Side-chain substitutions in a minibinder against an AMP-binding protein

The target was an AMP-binding protein from Enterobacterales.

Target sequence: MATFISPILEALFRHARQAPESTALLCGDRRWSYRRLADRACMMAAALRHAGLKQQAVLLNLQKGPDAVAAMYACWLSGNHYVPIDFSQPTARIERIIAAASPALIVDEGWLSALDGRTDLDGAWPEAIAALGSPSPPFSILQAPQAPRKGCKSPMTC

Starting binder sequence: SEEERAFVILSAQLLQWALEFSPHPKAAKAAANIILDLYEEDPATAKEALEKLVEAENKINEAEGEVVIDIPKGKEVIVDTKTGKAVLRKK

The predicted pose of the binder on its target:
Amino acid sequence: MATFISPILEALFRHARQAPESTALLCGDRRWSYRRLADRACMMAAALRHAGLKQQAVLLNLQKGPDAVAAMYACWLSGNHYVPIDFSQPTARIERIIAAASPALIVDEGWLSALDGRTDLDGAWPEAIAALGSPSPPFSILQAPQAPRKGCKSPMTC
Amino acid sequence: SEEERAFVILSAQLLQWALEFSPHPKAAKAAANIILDLYEEDPATAKEALEKLVEAENKINEAEGEVVIDIPKGKEVIVDTKTGKAVLRKK
């Protein structure tokens, strides 16, 4: 089921095509245009595809910020799903969650740094979101504090 | 279904983070809360309203005042980027 995800992805690229230099994200002094967000998300998605990831959990070990948003888009664009880390937890607990999750890939600052200068990736914007296929459904997203995935609590009141 | 719930939760996380870093975070949050309230009463209309809201994102980001977003069933969401408030009303 990707019906609510498809509009979110379509809107990103609609805005990037129609108003590429308009502000999409503003984080302190950092301003990302729609072009930059779309470009970044597509490059990350290309890297995930190049690594052979399909319908896998990708752990996001990133602070809140524009790169984390781009990584979330990239997971959907590549047919995967994300599991963000809750940095309000103690470091030792975060490390145990990562070890228990056994994610297919961890996106962290080092992974992002290694992305720069890659010339083997096709980071082109998709022409149609419907052609990307559905990401794998994240069943068993989160259990109580020991779970590697976020639990299935409703988005509002669940 | 559990699968549907998981996709809704992950989508809400993406929107929350994207809205937090939008140019008008208070206005964007107010509009999103209207969609969430609508979801409890009429989920199909709320899904369509979400589509209209994300389509209008750039219009909201660039606005200096009121933005009107048409949603299904003769309703509209009015977002004021200067006050950070939003309301749902019948057209």
């Amino acid at each position: 089921m990707a019906t609510f995800i498809s509009p979110i992805l379509e809107a990103l690229f609609r805005h990037a095509r129609q108003a590429p230099e308009s502000t999409a994200l503003l984080c302190g002094d950092r301003r990302w245009s729609y072009r930059r967000l779309a470009d970044r998300a597509c490059m990350m998605a290309a890297a995930l595809r190049h690594a052979g990831l399909k319908q896998q959990a990708v752990l996001l070990n990133l602070q809140k910020g524009p790169d984390a948003v781009a990584a979330m888009y990239a997971c959907w664009l590549s047919g995967n799903h994300y599991v963000p880390i809750d940095f309000s937890q103690p470091t030792a607990r975060i490390e145990r969650i990562i070890a228990a999750a056994s994610p297919a890939l961890i996106v962290d600052e080092g992974w992002l740094s290694a992305l720069d200068g890659r010339t083997d990736l096709d980071g082109a914007w998709p022409e149609a979101i419907a052609a990307l296929g559905s990401p794998s459904p994240p069943f068993s997203i989160l259990q109580a504090p020991q779970a590697p995935r976020k639990g299935c609590k409703s988005p509002m009141t669940c | 279904s559990e699968e549907e719930r998981a996709f809704v939760i992950l989508s809400a996380q993406l929107l929350q983070w994207a809205l937090e870093f939008s140019p008008h975070p208070k206005a964007a949050k107010a509009a999103a809360n209207i969609i969430l309230d609508l979801y409890e009463e009429d989920p199909a209309t709320a899904k369509e309203a979400l589509e209209k809201l994300v389509e209008a994102e750039n219009k909201i980001n660039e606005a200096e005042g009121e933005v009107v977003i048409d949603i299904p069933k003769g309703k509209e969401v009015i977002v004021d980027t200067k006050t950070g408030k939003a309301v749902l009303r019948k057209k």

All structures and binding effects described here were computed, and only experiments could confirm them.

Step 1. The substitution L14->F, in the binder's first helix, increased predicted affinity. Leucine had rested against target M72 and Y73, with a backbone hydrogen bond to Y82. Phenylalanine lost that bond but kept the packing and also reached target I8 and W76, while binder A18 gained contact with target V69. The larger ring probably filled this hydrophobic patch more completely. The variant became the incumbent, the design on which the next substitutions were made.

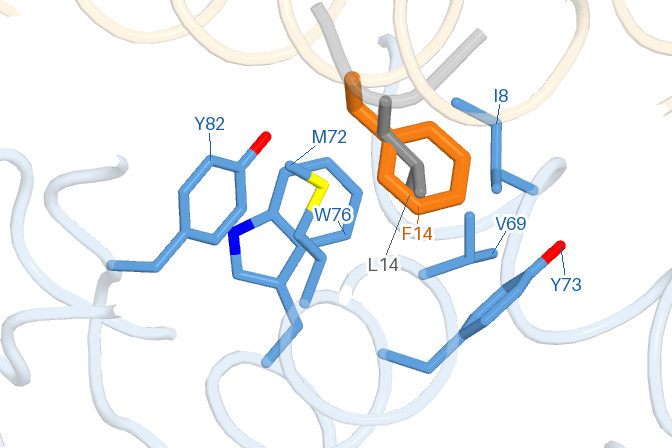
L14->F, with the old side chain in gray, the new one in orange, and target residues including I8, M72, Y73 and W76 in blue. Each close-up shows one of several predicted models, with close polar atoms joined by dashes; a bond that most other predictions lack is treated as absent in the text.

Step 2. With S11->Q, also in the first helix, the design scored far below the incumbent. Serine had touched target F4, and glutamine touched both F4 and I8. Binder Y39 and L50, however, lost their contacts with F4, so in this setting the longer side chain may have disrupted more packing than it added.

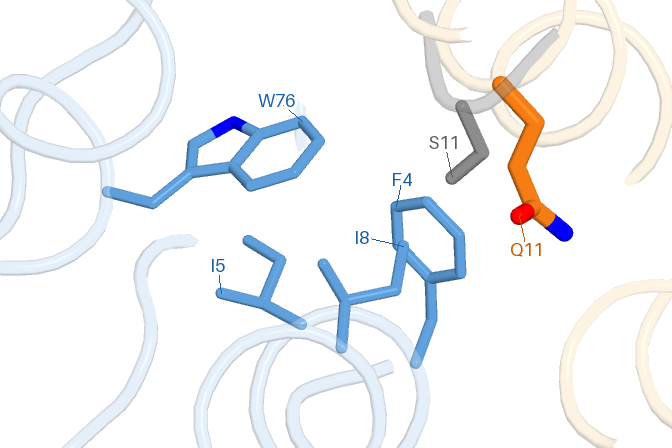
S11->Q beside target F4, I5, I8 and W76.

Step 3. The combination S11->L/W17->F/K47->E/E57->Y sharply decreased predicted affinity. In the incumbent, binder W17 lay against target K64, A68, M72 and P84, and binder S11 against target F4. In the binder's third helix, K47 touched target T3 and E57 hydrogen-bonded to target Y34. The variant could not be placed reliably on the target, leaving no new contacts to explain the decrease.

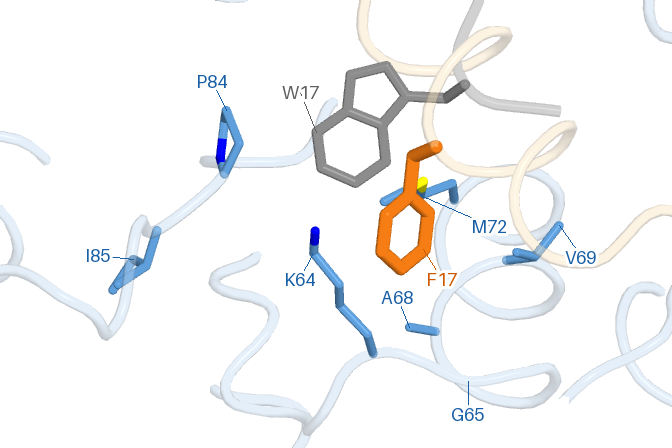
W17->F among target residues including K64, A68, M72 and P84.

Step 4. A18->V, in the first helix, scored below the incumbent. Alanine had packed against target V69, whereas the larger valine only grazed L25, V69 and Y73. Binder F7 also exchanged target P137 for F4. The branched side chain may have fitted poorly with the helix in this position.

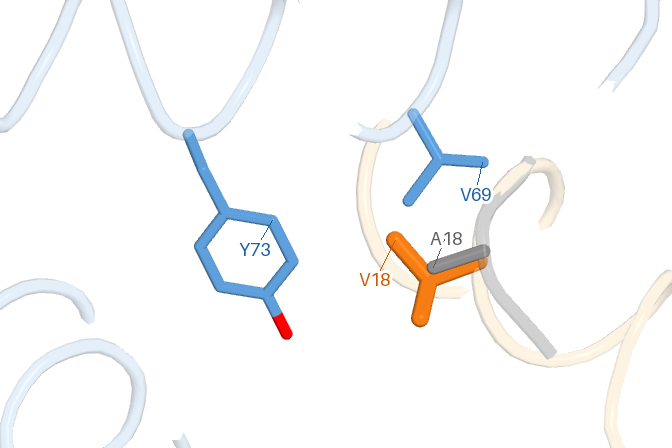
A18->V next to target V69 and Y73.

Step 5. F14->I brought a large decrease in predicted affinity. The phenylalanine ring had spanned target I8, M72, Y73 and W76, and with isoleucine no dependable binding arrangement emerged. Since leucine had supported an interface here, hydrophobicity alone seemed insufficient. Isoleucine branches close to the backbone, which may have given it the wrong shape for this patch.

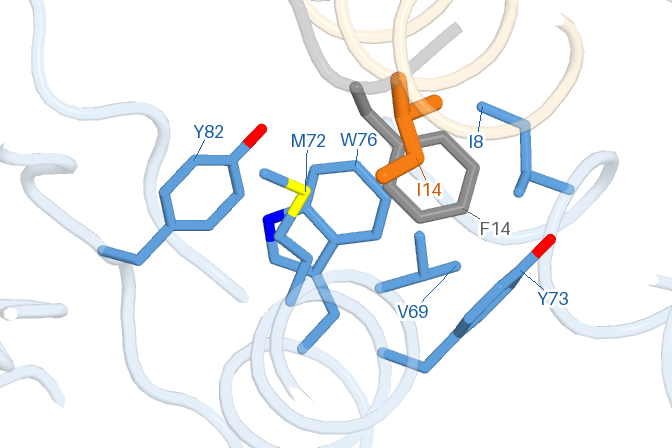
F14->I facing target I8, V69, M72, Y73, W76 and Y82.

Step 6. The variant F7->Y/S11->V/F14->N/F21->N scored far below the incumbent, and its position on the target was uncertain. Binder F14 had occupied the hydrophobic patch, F21 had packed against target L25, C27, K64 and G65, and F7 against target A2, I5, P135 and P137. Exchanging rings for small, polar asparagines plausibly removed important packing, although no substitution was isolated.

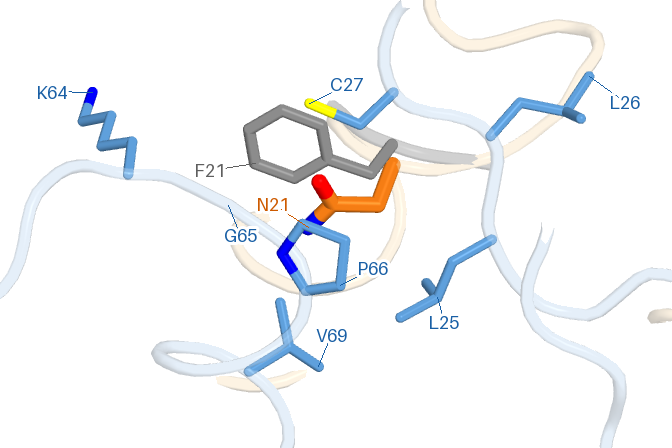
F21->N, overlaid on the earlier design's pose, near target L25, L26, C27, K64 and G65.

Step 7. After W17->F/P23->K/L50->Q/V79->A, predicted affinity fell steeply. Binder W17 had contacted the surface around target M72, P23 had met target T23, and L50 had met target F4. Binder V79, in a strand, had no lasting target contact. No reliable complex was obtained. W17->F had now appeared in two unfavorable combinations, but its own effect remained unknown.

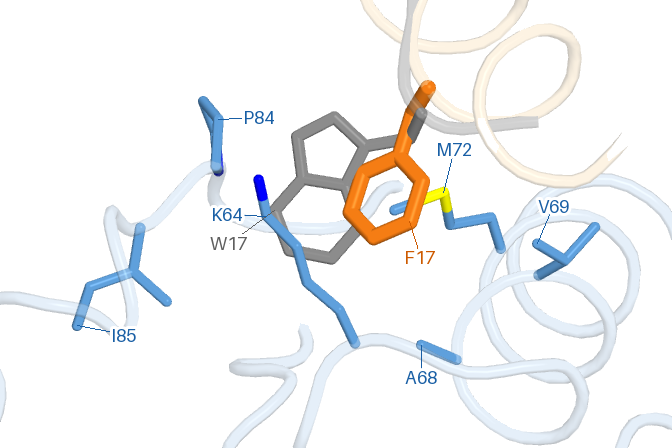
W17->F with target K64, A68, V69, M72, P84 and I85.

Step 8. E2->L/V54->A/E57->D/E62->D scored far below the incumbent. Binder L2 settled against target L142, but the third helix lost contact along its length. A54 only brushed target P7, A11 and H15, which valine had engaged. D57 kept the hydrogen bond to target Y34 without the packing on H15 and Y34, and D62 lost the bond to target S22. Shortening these side chains together probably loosened the helix's hold.

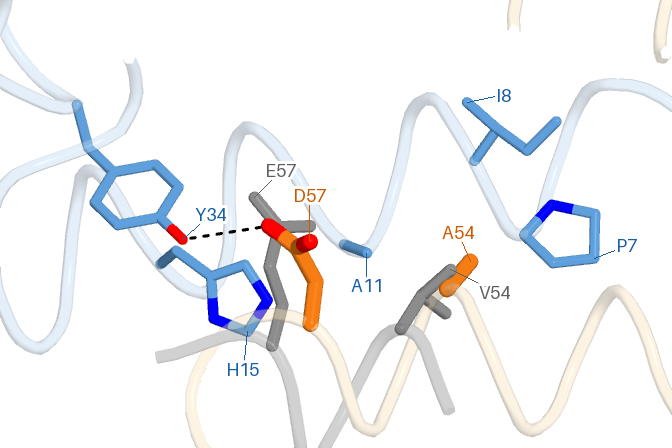
V54->A/E57->D opposite target P7, I8, A11, H15 and Y34.

Step 9. P23->V, in the loop after the binder's first helix, greatly decreased predicted affinity. Proline had rested on target T23, and the valine variant had no well-defined placement. That small contact hardly explained so large an effect. Proline restricts the backbone and may have held the loop in a shape that supported neighboring binder F21.

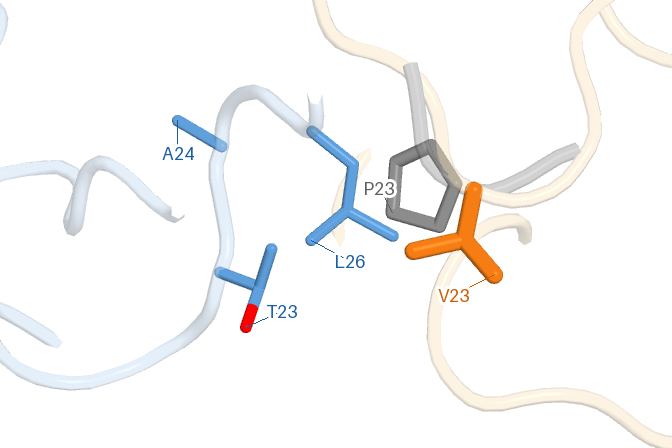
P23->V, superimposed on the earlier design's pose, beside target T23, A24 and L26.

Step 10. S11->Q/A18->V/V54->A/E57->Q scored far above the incumbent and replaced it. The binder shifted on the target. Where serine had touched target F4, Q11 hydrogen-bonded to S6 and packed against S6, P7 and I8. Binder V18 met target Y73 in place of V69, and binder E4 and F7 picked up target F4. Elsewhere contacts thinned: A54 kept only its backbone hydrogen bond to target H15, and Q57 scarcely reached H15 and Y34. S11->Q and A18->V had each been unfavorable alone, and V54->A had belonged to an unfavorable set. The shift may have let these side chains fit together, but none could be credited individually.

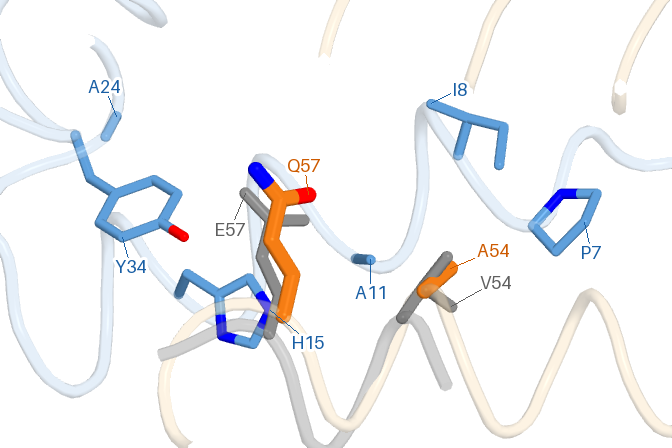
V54->A/E57->Q alongside target P7, I8, A11, H15, A24 and Y34.

Step 11. With Q11->K/E20->D/L50->A/E55->S, predicted affinity decreased. The binder moved again, and K11 lay against target I5 without glutamine's hydrogen bond to S6. The shorter D20 lost the salt bridge to target K64, and S55 made a hydrogen bond to target R14 where glutamate had made a salt bridge. Binder A50 gained contact with target F4, but the new packing apparently did not offset the polar losses.

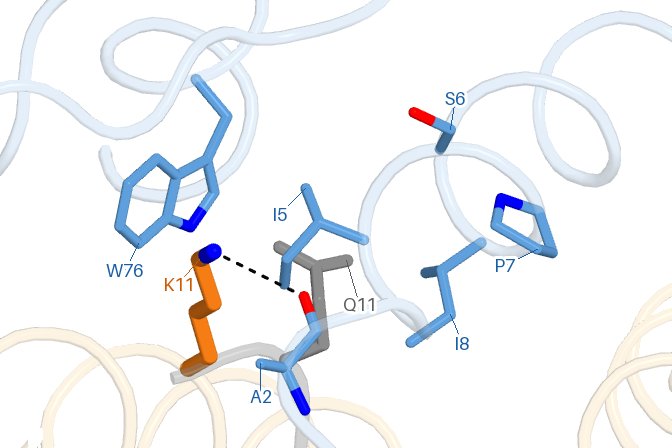
Q11->K near target residues including I5, S6, P7 and I8.

Step 12. The set Q13->H/F21->V/P23->Q/N58->T scored far below the incumbent. Binder V21 retained some packing but lost target L25 and the backbone-to-backbone hydrogen bond with L26, while H13 and Q23 made only glancing contacts. Binder T58 bonded to the backbone of target T23 instead of packing on H15 and Y34, and binder N61 lost its bonds to T23 and Y34. Disruption along both contacting helices probably contributed.

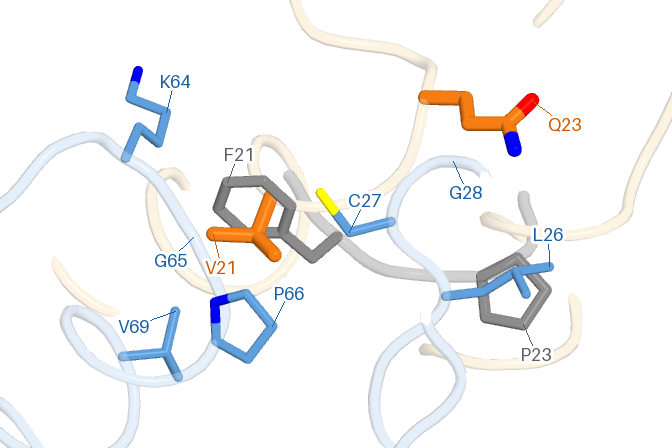
F21->V/P23->Q with target residues including L26, C27, G28, G65 and V69.

Step 13. Q11->F/F14->I/Q57->Y/N61->L lowered predicted affinity by a wide margin and gave no trustworthy model of the complex. Phenylalanine and leucine could not reproduce the side-chain hydrogen bonds from binder Q11 to target S6 or from binder N61 to target T23 and Y34. F14->I had been strongly unfavorable alone in step 5 and may have been sufficient here too.

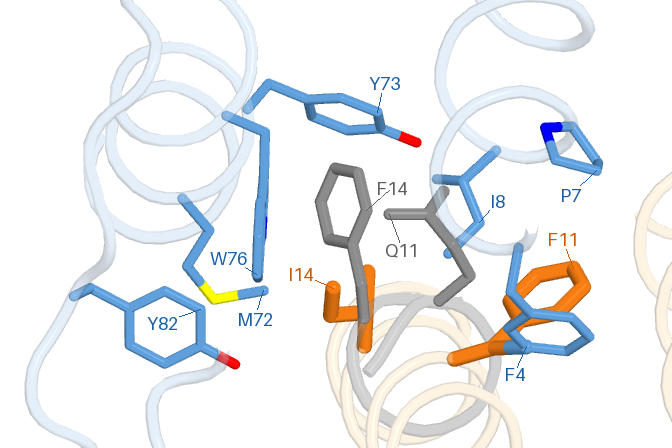
F14->I/Q11->F amid target residues including F4, I8, M72, Y73 and W76.

Step 14. The design carrying F14->P/L15->P/E20->M/E51->Y scored far below the incumbent, with its binding geometry unresolved. Binder F14 and L15 had both touched target I8, E20 had paired with target K64, and E51 had leaned on target P7. Proline lacks the backbone amide hydrogen that a helix needs, so consecutive prolines probably distorted the first helix, compounding the loss of the ring and the salt bridge.

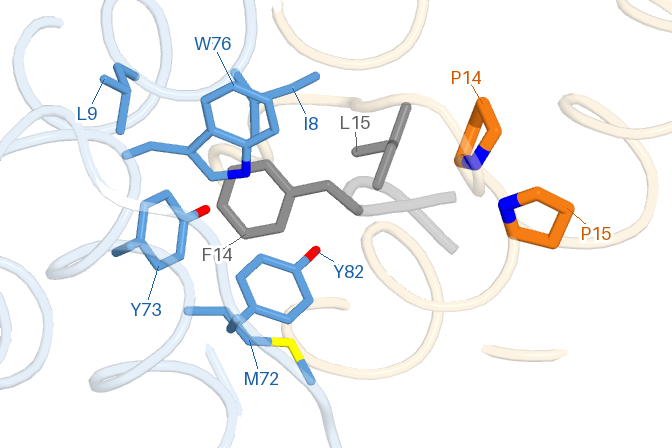
F14->P/L15->P, mapped onto the earlier design's pose, near target I8, L9, M72, Y73, W76 and Y82.

Step 15. A6->I/E20->R/A54->M/E62->D strongly decreased predicted affinity. Binder R20 put a positive charge beside target K64, where glutamate had formed a salt bridge. M54 added packing on target A11, D62 lost the hydrogen bond to target S22, and I6 made no stable contact. The binder also shifted, and Q11 lost its bond to target S6. Charge repulsion and renewed bulk at position 54 were both plausible contributors.

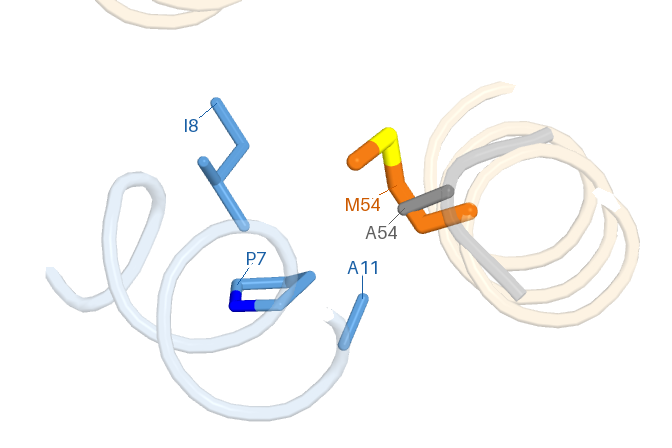
A54->M beside target P7, I8 and A11.

Step 16. L10->K/A12->I/W17->H/E64->D increased predicted affinity, and the variant became the incumbent. Binder H17 gave up tryptophan's contacts with target K64 and P84, kept M72, and gained packing and a hydrogen bond with Y82. K10 lay against target W76 as leucine had, while I12 and D64 made no persistent target contact. Binder V18 also gained target V69, and L50 gained target P7. The histidine bond offered a reasonable explanation, but it was not tested alone.

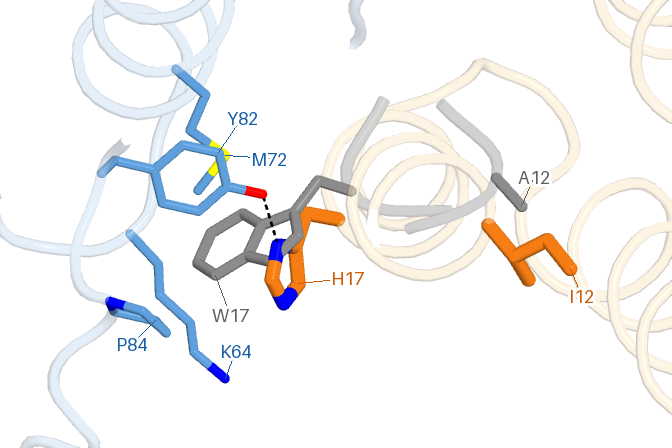
W17->H/A12->I with target K64, M72, Y82 and P84.

The design from step 16 was the best overall, with predicted affinity far above that of the start and a confidently modelled interface. It carried L10->K/S11->Q/A12->I/L14->F/W17->H/A18->V/V54->A/E57->Q/E64->D.

Final binder sequence: SEEERAFVIKQIQFLQHVLEFSPHPKAAKAAANIILDLYEEDPATAKEALEKLAEAQNKINEADGEVVIDIPKGKEVIVDTKTGKAVLRKK

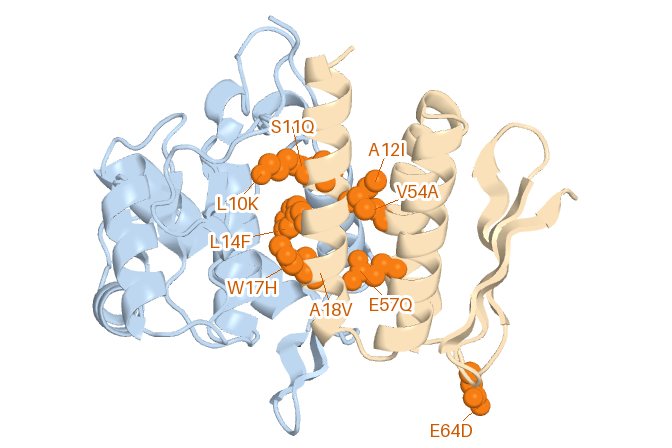
The final complex, with the target in pale blue, the binder in pale orange, and side chains that differ from the start as orange spheres.

Against this target, the predictions favored a first helix with a hydrophobic center. The clearest preference was for phenylalanine at binder position 14, against target I8, M72, Y73 and W76. Binder L15 and V18 extended that packing, F21 covered target L25 and C27 while its backbone bonded to L26, and proline was preferred in the loop at position 23.

Around this center, the favored design placed polar side chains of suitable length and charge, although the evidence came from combined substitutions. Binder Q11 bonded to target S6 and H17 to target Y82, while glutamates at binder positions 20 and 55 paired with target K64 and R14. Along the third helix, a small A54 accompanied N58 against target H15 and Y34, N61 bonded to target T23 and Y34, and E62 bonded to target S22.

The predictions disfavored isoleucine at binder position 14 and valine at 23, as well as combinations that removed the ring at 21, put prolines in the first helix, shortened the glutamates at 20 or 62, or placed a positive charge near target K64. They favored Q11 and V18 only when these arrived together with A54 and Q57, so a substitution that scored poorly alone could still belong in a better design.